Biochemist: This ATP-cone domain-containing protein offers a helical surface where methionines and aromatic rings lie among charged side chains. How does a binder cover the greasy part while accommodating the charges?

The target sequence is MPGRAAAERIRKAIALVNEVADGAGDEEITPTEIAEAIRDCLELKEIEQGSNVRKYLGEALDAVSDGMPADFVAMTLYAALGALGESRPEL

The starting 88-residue minibinder is RFPRFARELAKAIKEGRGENREERRKIMIEMYEEMIEYAKEKIKEAKEELAESEEEDDEEVEEAKEYIKDLEEFIEKAKKRMERLKAA

Predicted complex (target, then binder):
């Protein structure tokens, strides 16, 4: 059960990024809104400092700030989501 | 380690933006190829973990299945976008 709130919030950020990547709908989703969604994930205390989850979230935020393609931001967030579900160190 | 390689490619796209459209297209195709390979690797790892899990925790099994489905959908979208880049 730990991490359910984190997974849900990361998926919310992914949904926003996918809407941008797909170019669907009339909603205007800005890089600022995407960055806010990622920062909301980083505000969760249940995400351990120094974890791979937090590392990937930070990289996604940097990618948004650098103007990287939406698909790249999405994949980085999926990496964060995957890290949340694993107990094994990657490096 | 995929995020590190993909990030390096994405930075190259940003630094080359506005200079050479053909070079940018080639780099974008390489980025999609790297992301597809990463997603395939993560799908394989998740399936192996499911096979090792003796169904002890139904929530973890369902979360892993959802994760695999999301990555499969990502791969299909990435392939379509890459095909458009190659056709242009």
């Amino acid at each position: 059960m730990p991490g359910r709130a984190a997974a849900e919030r990361i998926r919310k950020a992914i949904a926003l990024v996918n809407e941008v990547a797909d170019g669907a709908g009339d909603e205007e989703i800005t890089p600022t809104e995407i960055a806010e969604a990622i920062r909301d994930c980083l505000e969760l205390k249940e995400i351990e400092q120094g974890s791979n989850v937090r590392k990937y979230l930070g990289e996604a935020l940097d990618a948004v700030s650098d103007g990287m393609p939406a698909d790249f931001v999405a994949m980085t967030l999926y990496a964060a989501l995957g890290a949340l579900g694993e107990s094994r160190p990657e490096l | 380690r995929f995020p590190r390689f993909a990030r390096e490619l994405a930075k190259a796209i940003k630094e080359g933006r506005g200079e050479n459209r053909e070079e940018r297209r080639k780099i974008m195709i390489e980025m999609y190829e790297e992301m597809i390979e990463y997603a395939k690797e993560k799908i394989k790892e998740a399936k192996e973990e499911l096979a090792e899990s003796e169904e002890e925790d139904d929530e973890e099994v369902e979360e892993a299945k959802e994760y695999i489905k999301d990555l499969e959908e990502f791969i299909e979208k990435a392939k379509k976008r890459m095909e458009r880049l190659k056709a242009a």

Structural biologist: Its first helix meets target Met68 and Phe72, its second covers Met75, and its third runs past Tyr78 and Arg11. Every structure and outcome here is a model's prediction, plausible but unconfirmed by experiment.

Biochemist: What does p.Glu66Tyr do in the binder's third helix?

Structural biologist: Predicted binding is essentially unchanged, so the start remains the running best. Tyrosine gives up the salt bridge to target Arg11 and only grazes it. Binder Glu63 picks up that pairing, which may compensate.

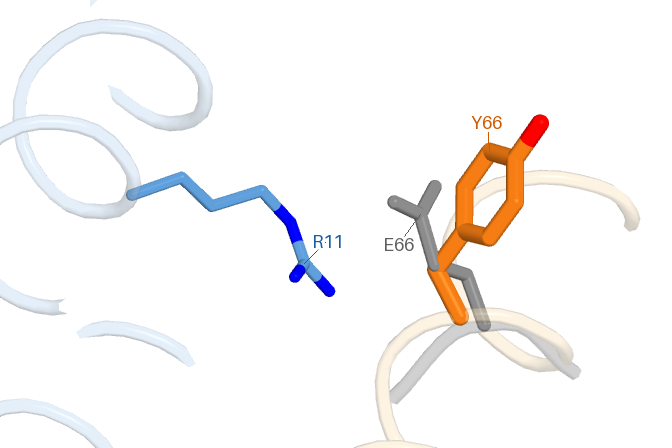
Binder p.Glu66Tyr beside target Arg11, with the old side chain gray, the new one orange and target residues blue. These views use one predicted model apiece and draw its polar contacts as dashes; a bond that most other predictions lack is treated as absent in the text.

Biochemist: And p.Lys42Leu/p.Tyr67Phe/p.Ile75Val?

Structural biologist: This design comes out ahead in the prediction and becomes the running best. Binder Phe67 loses the tyrosine's hydrogen bond to the backbone of target Tyr78 but still packs against Tyr78, Leu81 and Gly82. Leu42, in the second helix, brushes target Met75, Tyr78 and Ala79, where lysine skimmed Glu86. Binder position 75 makes no lasting contact either way. A less polar face may suit this patch, but no single mutation can take the credit.

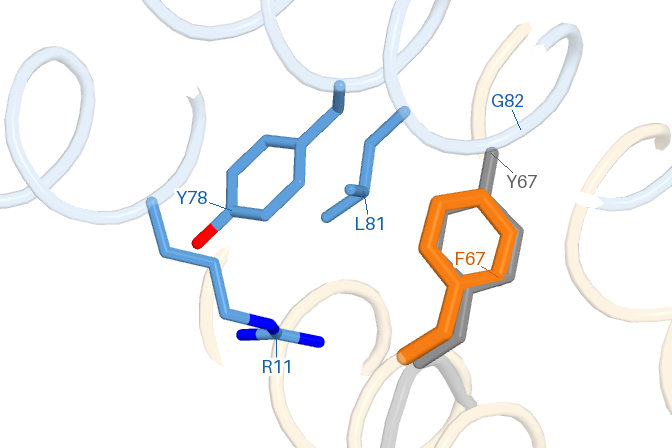
Binder p.Tyr67Phe with target Arg11, Tyr78, Leu81 and Gly82.

Biochemist: What about p.Leu71Trp, one turn along?

Structural biologist: Predicted binding is sharply reduced. The leucine rests on target Tyr78. Tryptophan also reaches Gly82, but the pose shifts and binder Phe2 leaves target Phe72 and Met75. The indole is probably too bulky here.

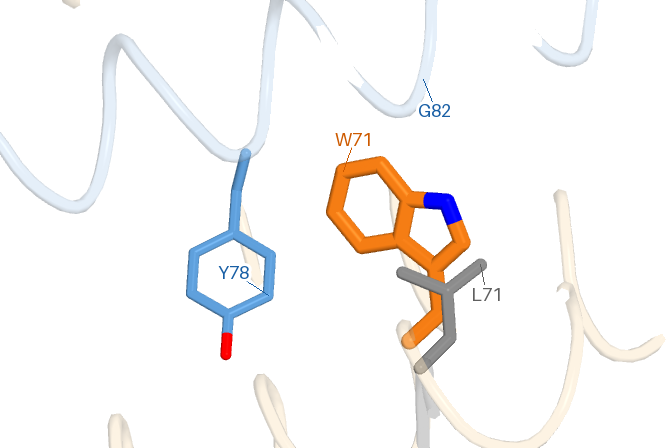
Binder p.Leu71Trp with target Tyr78 and Gly82, the old binder laid onto the new pose.

Biochemist: How does p.Glu55Asp/p.Glu59Asp/p.Phe67Ile fare?

Structural biologist: It falls far behind in the prediction. Binder Ile67 keeps target Leu81 but loses Tyr78 and Gly82. Binder Asp59 retains the salt bridge to target Arg4 while losing Met1, and loop position 55 stays off the interface. I suspect the missing ring, though it isn't tested alone.

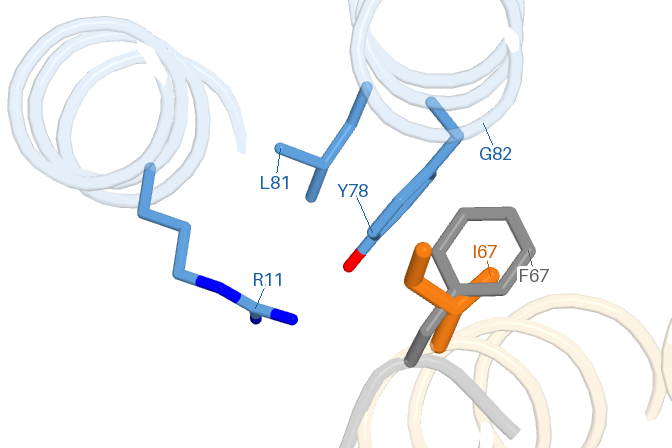
Binder p.Phe67Ile with target Arg11, Tyr78, Leu81 and Gly82.

Biochemist: What happens with p.Pro3Tyr/p.Lys14His/p.Ala39Gly?

Structural biologist: Predicted binding is reduced. Tyr3, in the binder's opening loop, adds target Thr76 to proline's contacts with Tyr56 and Glu59. However, binder His14 loses the salt bridge to target Asp66, and Gly39 hardly reaches target Met75, which alanine packed against. Glycine may also loosen the second helix.

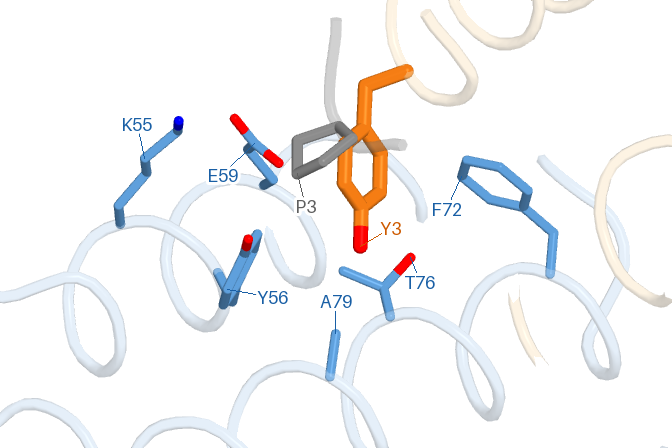
Binder p.Pro3Tyr with target Lys55, Tyr56, Glu59, Phe72, Thr76 and Ala79.

Biochemist: And p.Glu60Asp?

Structural biologist: The prediction is about level, and the running best stands. The shorter acid drops a salt bridge to target Arg88, suggesting that this peripheral pair contributes little.

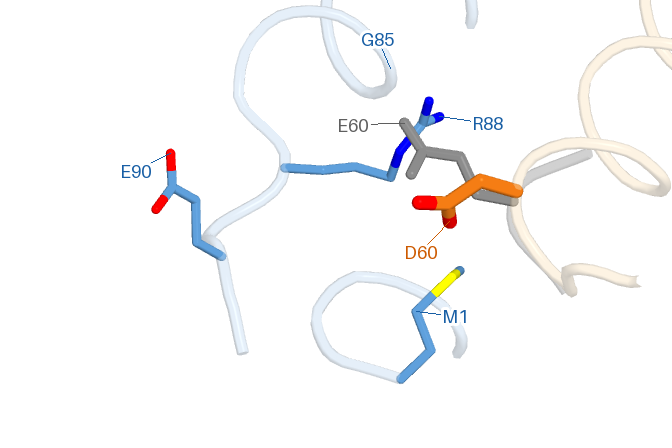
Binder p.Glu60Asp with target Met1, Gly85, Arg88 and Glu90.

Biochemist: What of p.Met35Gln/p.Glu49Asn/p.Glu66Leu?

Structural biologist: It comes out far behind in the prediction, with no reliable placement of the binder, so I can describe only the old contacts. Binder Met35 lay against target Asp71, Phe72 and Met75, Glu66 paired with target Arg11, and Glu49 grazed target Glu86. A polar amide could be costly on that greasy centre, but the causes can't be separated.

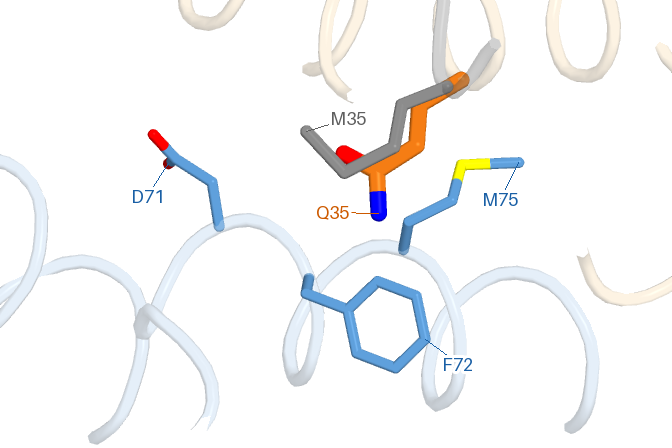
Binder p.Met35Gln with target Asp71, Phe72 and Met75.

Biochemist: What does p.Asp70Ile do?

Structural biologist: Predicted binding is greatly reduced. Isoleucine still touches target Tyr78 but cannot pair with Arg11, and binder Glu66 loses that arginine too. Asp70 seems to anchor this charged cluster.

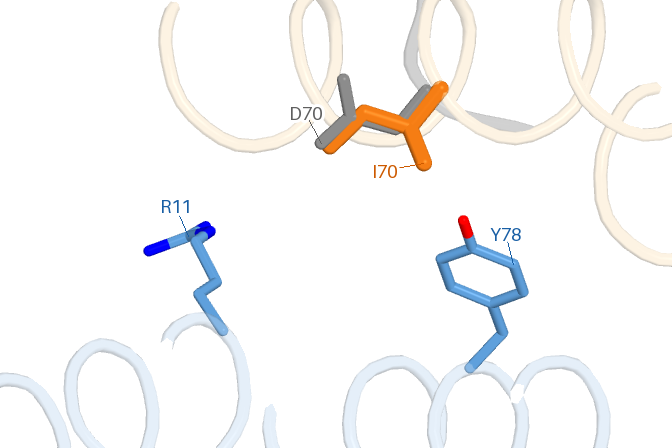
Binder p.Asp70Ile with target Arg11 and Tyr78.

Biochemist: And p.Lys14Ser, in the first helix?

Structural biologist: Predicted binding is improved, and this design becomes the running best. The lysine's salt bridge to target Asp66 gives way to a hydrogen bond with that residue's backbone, plus packing against Gly67 and Met68. A small polar side chain may nestle closer to this target loop. Binder Phe2 also gains target Tyr56 and Ala79, while Pro3 moves from target Tyr56 to Met75.

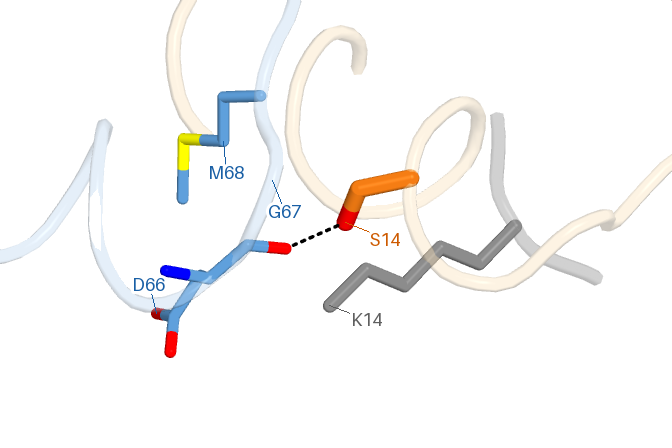
Binder p.Lys14Ser with target Asp66, Gly67 and Met68, the old binder laid onto the new pose.

Biochemist: From there, what about p.Pro3Phe/p.Arg7Lys/p.Met35Leu?

Structural biologist: The prediction puts it far behind. Binder Phe3 trades target Met75 for Phe72 and Thr76, while Phe2 loses target Tyr56, Thr76 and Ala79. Lys7 keeps the arginine's packing and adds a salt bridge to target Glu59, and Leu35 keeps the methionine's partners. The new ring may displace its neighbour.

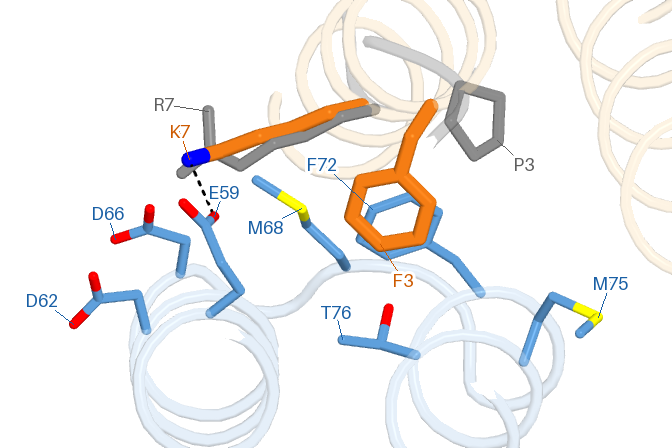
Binder p.Pro3Phe/p.Arg7Lys with target Glu59, Asp62, Asp66, Met68, Phe72, Met75 and Thr76.

Biochemist: And p.Pro3Phe/p.Arg7Lys/p.Asp70Glu?

Structural biologist: Here predicted binding is reduced. Binder Glu70 preserves the contacts with target Arg11 and Tyr78, but Lys7 loses target Met68. Phe3 leaves target Met75 for Tyr56, Glu59 and Thr76, and binder Phe2 suffers the same losses as before.

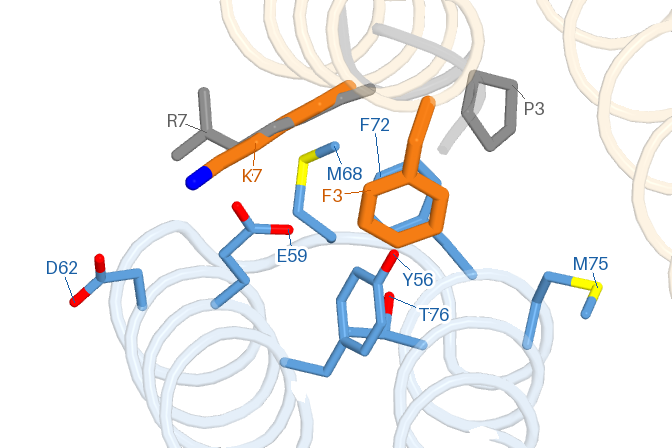
Binder p.Pro3Phe/p.Arg7Lys with target Tyr56, Glu59, Asp62, Met68, Phe72, Met75 and Thr76.

Biochemist: What does p.Arg7Lys do alone?

Structural biologist: Predicted binding barely changes, and the mutation isn't kept. Lysine packs against target Met68 and Phe72 as arginine does, and its added salt bridge to target Glu59 brings no evident gain. By itself, it doesn't explain those setbacks.

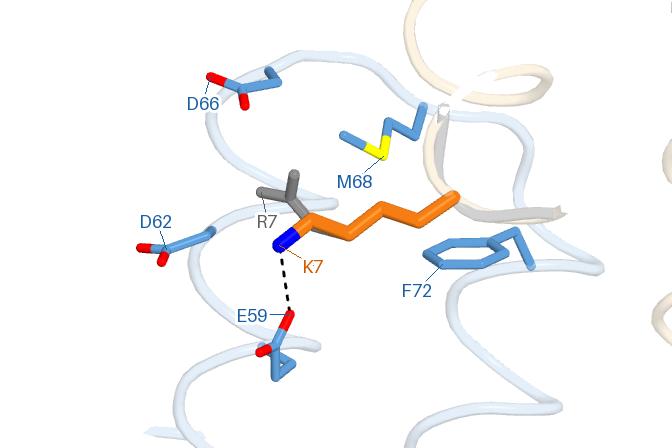
Binder p.Arg7Lys with target Glu59, Asp62, Asp66, Met68 and Phe72.

Biochemist: How about p.Pro3Phe/p.Arg7Lys/p.Glu66Leu?

Structural biologist: That design trails badly in the prediction. The pose shifts, binder Phe3 moves to target Tyr56, Lys7 disengages, and Leu66 cannot pair with target Arg11. Binder Phe2 loses target Phe72, Met75 and Thr76. Both ends of the interface seem disturbed.

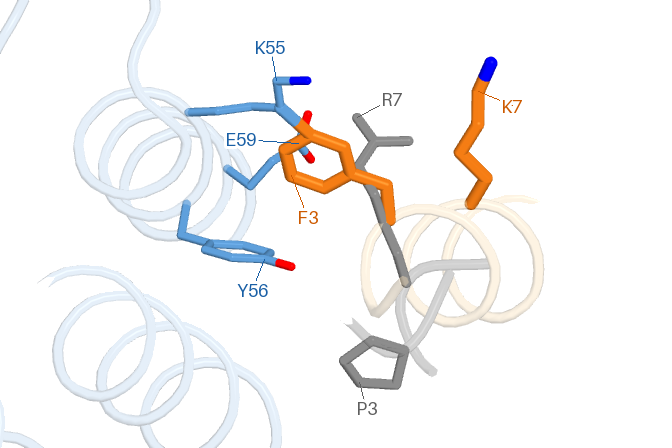
Binder p.Pro3Phe/p.Arg7Lys with target Lys55, Tyr56 and Glu59, the old binder laid onto the new pose.

Biochemist: And p.Arg7Lys/p.Glu30Tyr/p.Asp70Glu?

Structural biologist: It comes out behind in the prediction. Binder Glu70 again pairs with target Arg11, and position 30 stays off the interface. Lys7 loses its grip on target Met68 and Phe72, and binder Phe2 loses target Tyr56 and Ala79. The contacts don't reveal which mutation is responsible.

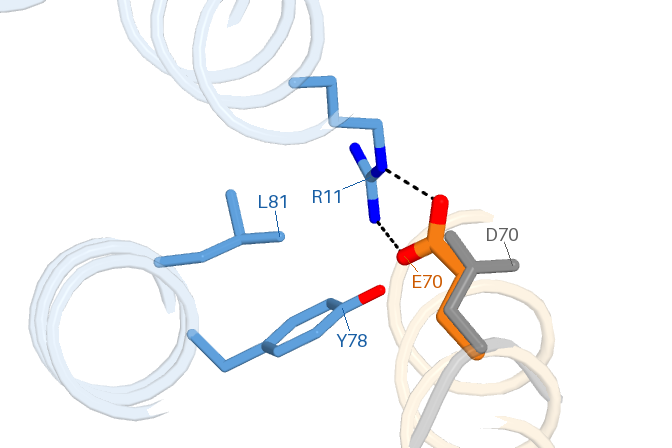
Binder p.Asp70Glu with target Arg11, Tyr78 and Leu81.

Biochemist: What about reversing a charge with p.Glu60Arg?

Structural biologist: Predicted binding stays about the same, as does the running best. The glutamate has no persistent partner in this pose, and arginine merely grazes target Gly85, so charge here appears unimportant.

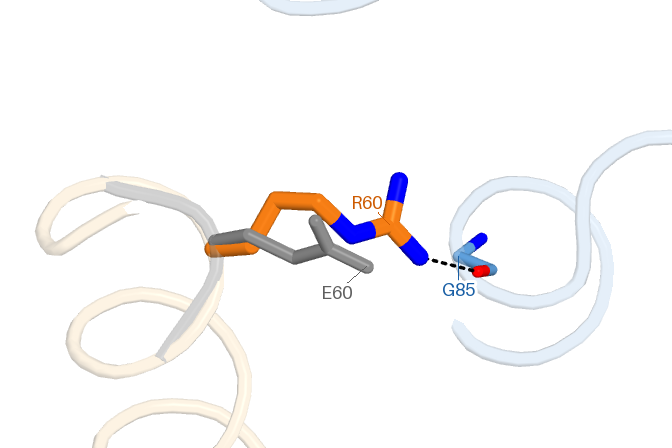
Binder p.Glu60Arg beside target Gly85.

Biochemist: What happens with p.Ala10Tyr/p.Ile13Val/p.Met35Leu?

Structural biologist: Predicted binding is reduced. Binder Tyr10 keeps target Met68 but swaps Phe72 for Pro69, which the shorter Val13 no longer reaches. Leu35 keeps the same partners. Binder Ser14 loses its hydrogen bond to the target backbone, perhaps because the tyrosine props the helix away.

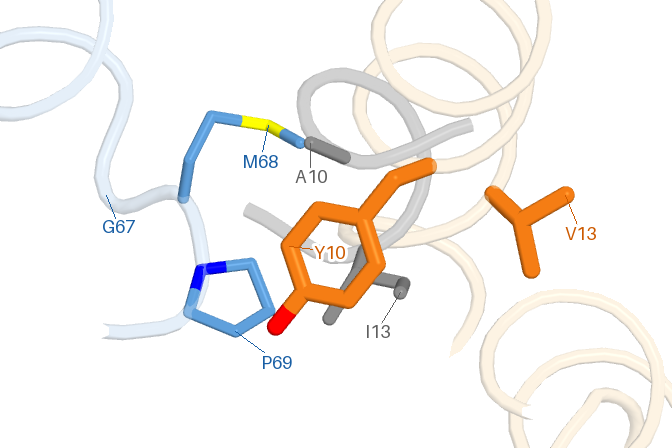
Binder p.Ala10Tyr/p.Ile13Val with target Gly67, Met68 and Pro69, the old binder laid onto the new pose.

Biochemist: And p.Pro3Phe alone?

Structural biologist: It lands behind in the prediction. The ring exchanges target Met75 for Tyr56 and Thr76, while binder Phe2 loses target Tyr56, Phe72 and Met75. Proline probably holds the loop so that Phe2 can settle, which fits every aromatic replacement here faring worse.

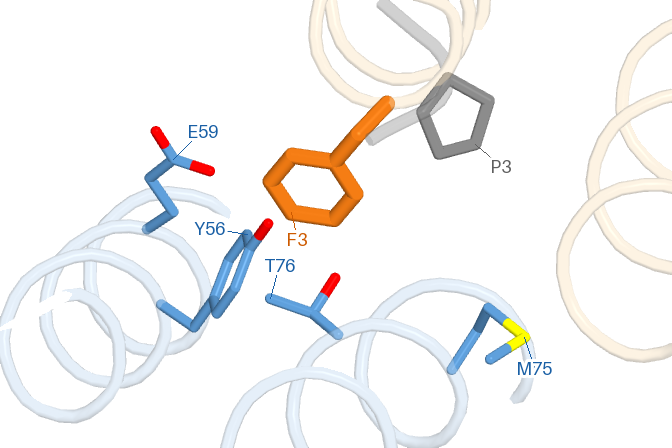
Binder p.Pro3Phe with target Tyr56, Glu59, Met75 and Thr76.

Biochemist: Which design is best overall?

Structural biologist: The one carrying p.Lys14Ser/p.Lys42Leu/p.Tyr67Phe/p.Ile75Val. It comes out far ahead of the start in the prediction, with a confidently modelled interface.

Its sequence is RFPRFARELAKAISEGRGENREERRKIMIEMYEEMIEYAKELIKEAKEELAESEEEDDEEVEEAKEFIKDLEEFVEKAKKRMERLKAA

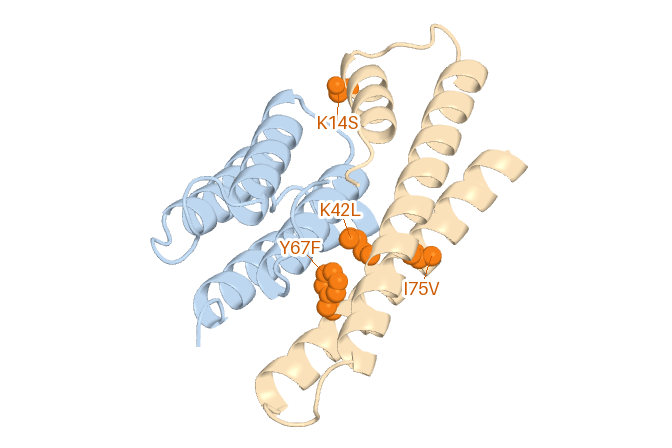
The whole final complex, with the target pale blue, the binder pale orange and side chains that differ from the start as orange spheres.

Biochemist: So what does this target want from a binder?

Structural biologist: The predictions favor snug nonpolar cover. Binder Phe2, Met35, Tyr38 and Phe74 surround target Met75, while Phe67 and Leu71 meet target Tyr78. At the target's Asp66 to Pro69 stretch, they favor a small hydrogen-bonding Ser14 and retain the compact Ala10. Binder Asp70 supplies the acid that target Arg11 appears to need, supported by Glu63 and Glu66. Binder Tyr32, Lys77 and Arg81 provide polar partners for target Asp71 and Asp22, though none of these is varied.

Binder position 60 tolerates either charge, and position 7 accepts lysine as a lone change. The predictions argue against an aromatic ring at binder position 3, tryptophan at 71 and a hydrophobic replacement for Asp70. Less certainly, because these changes come in combinations, they discourage bulk at 10, a polar side chain at 35 and losing the ring at 67.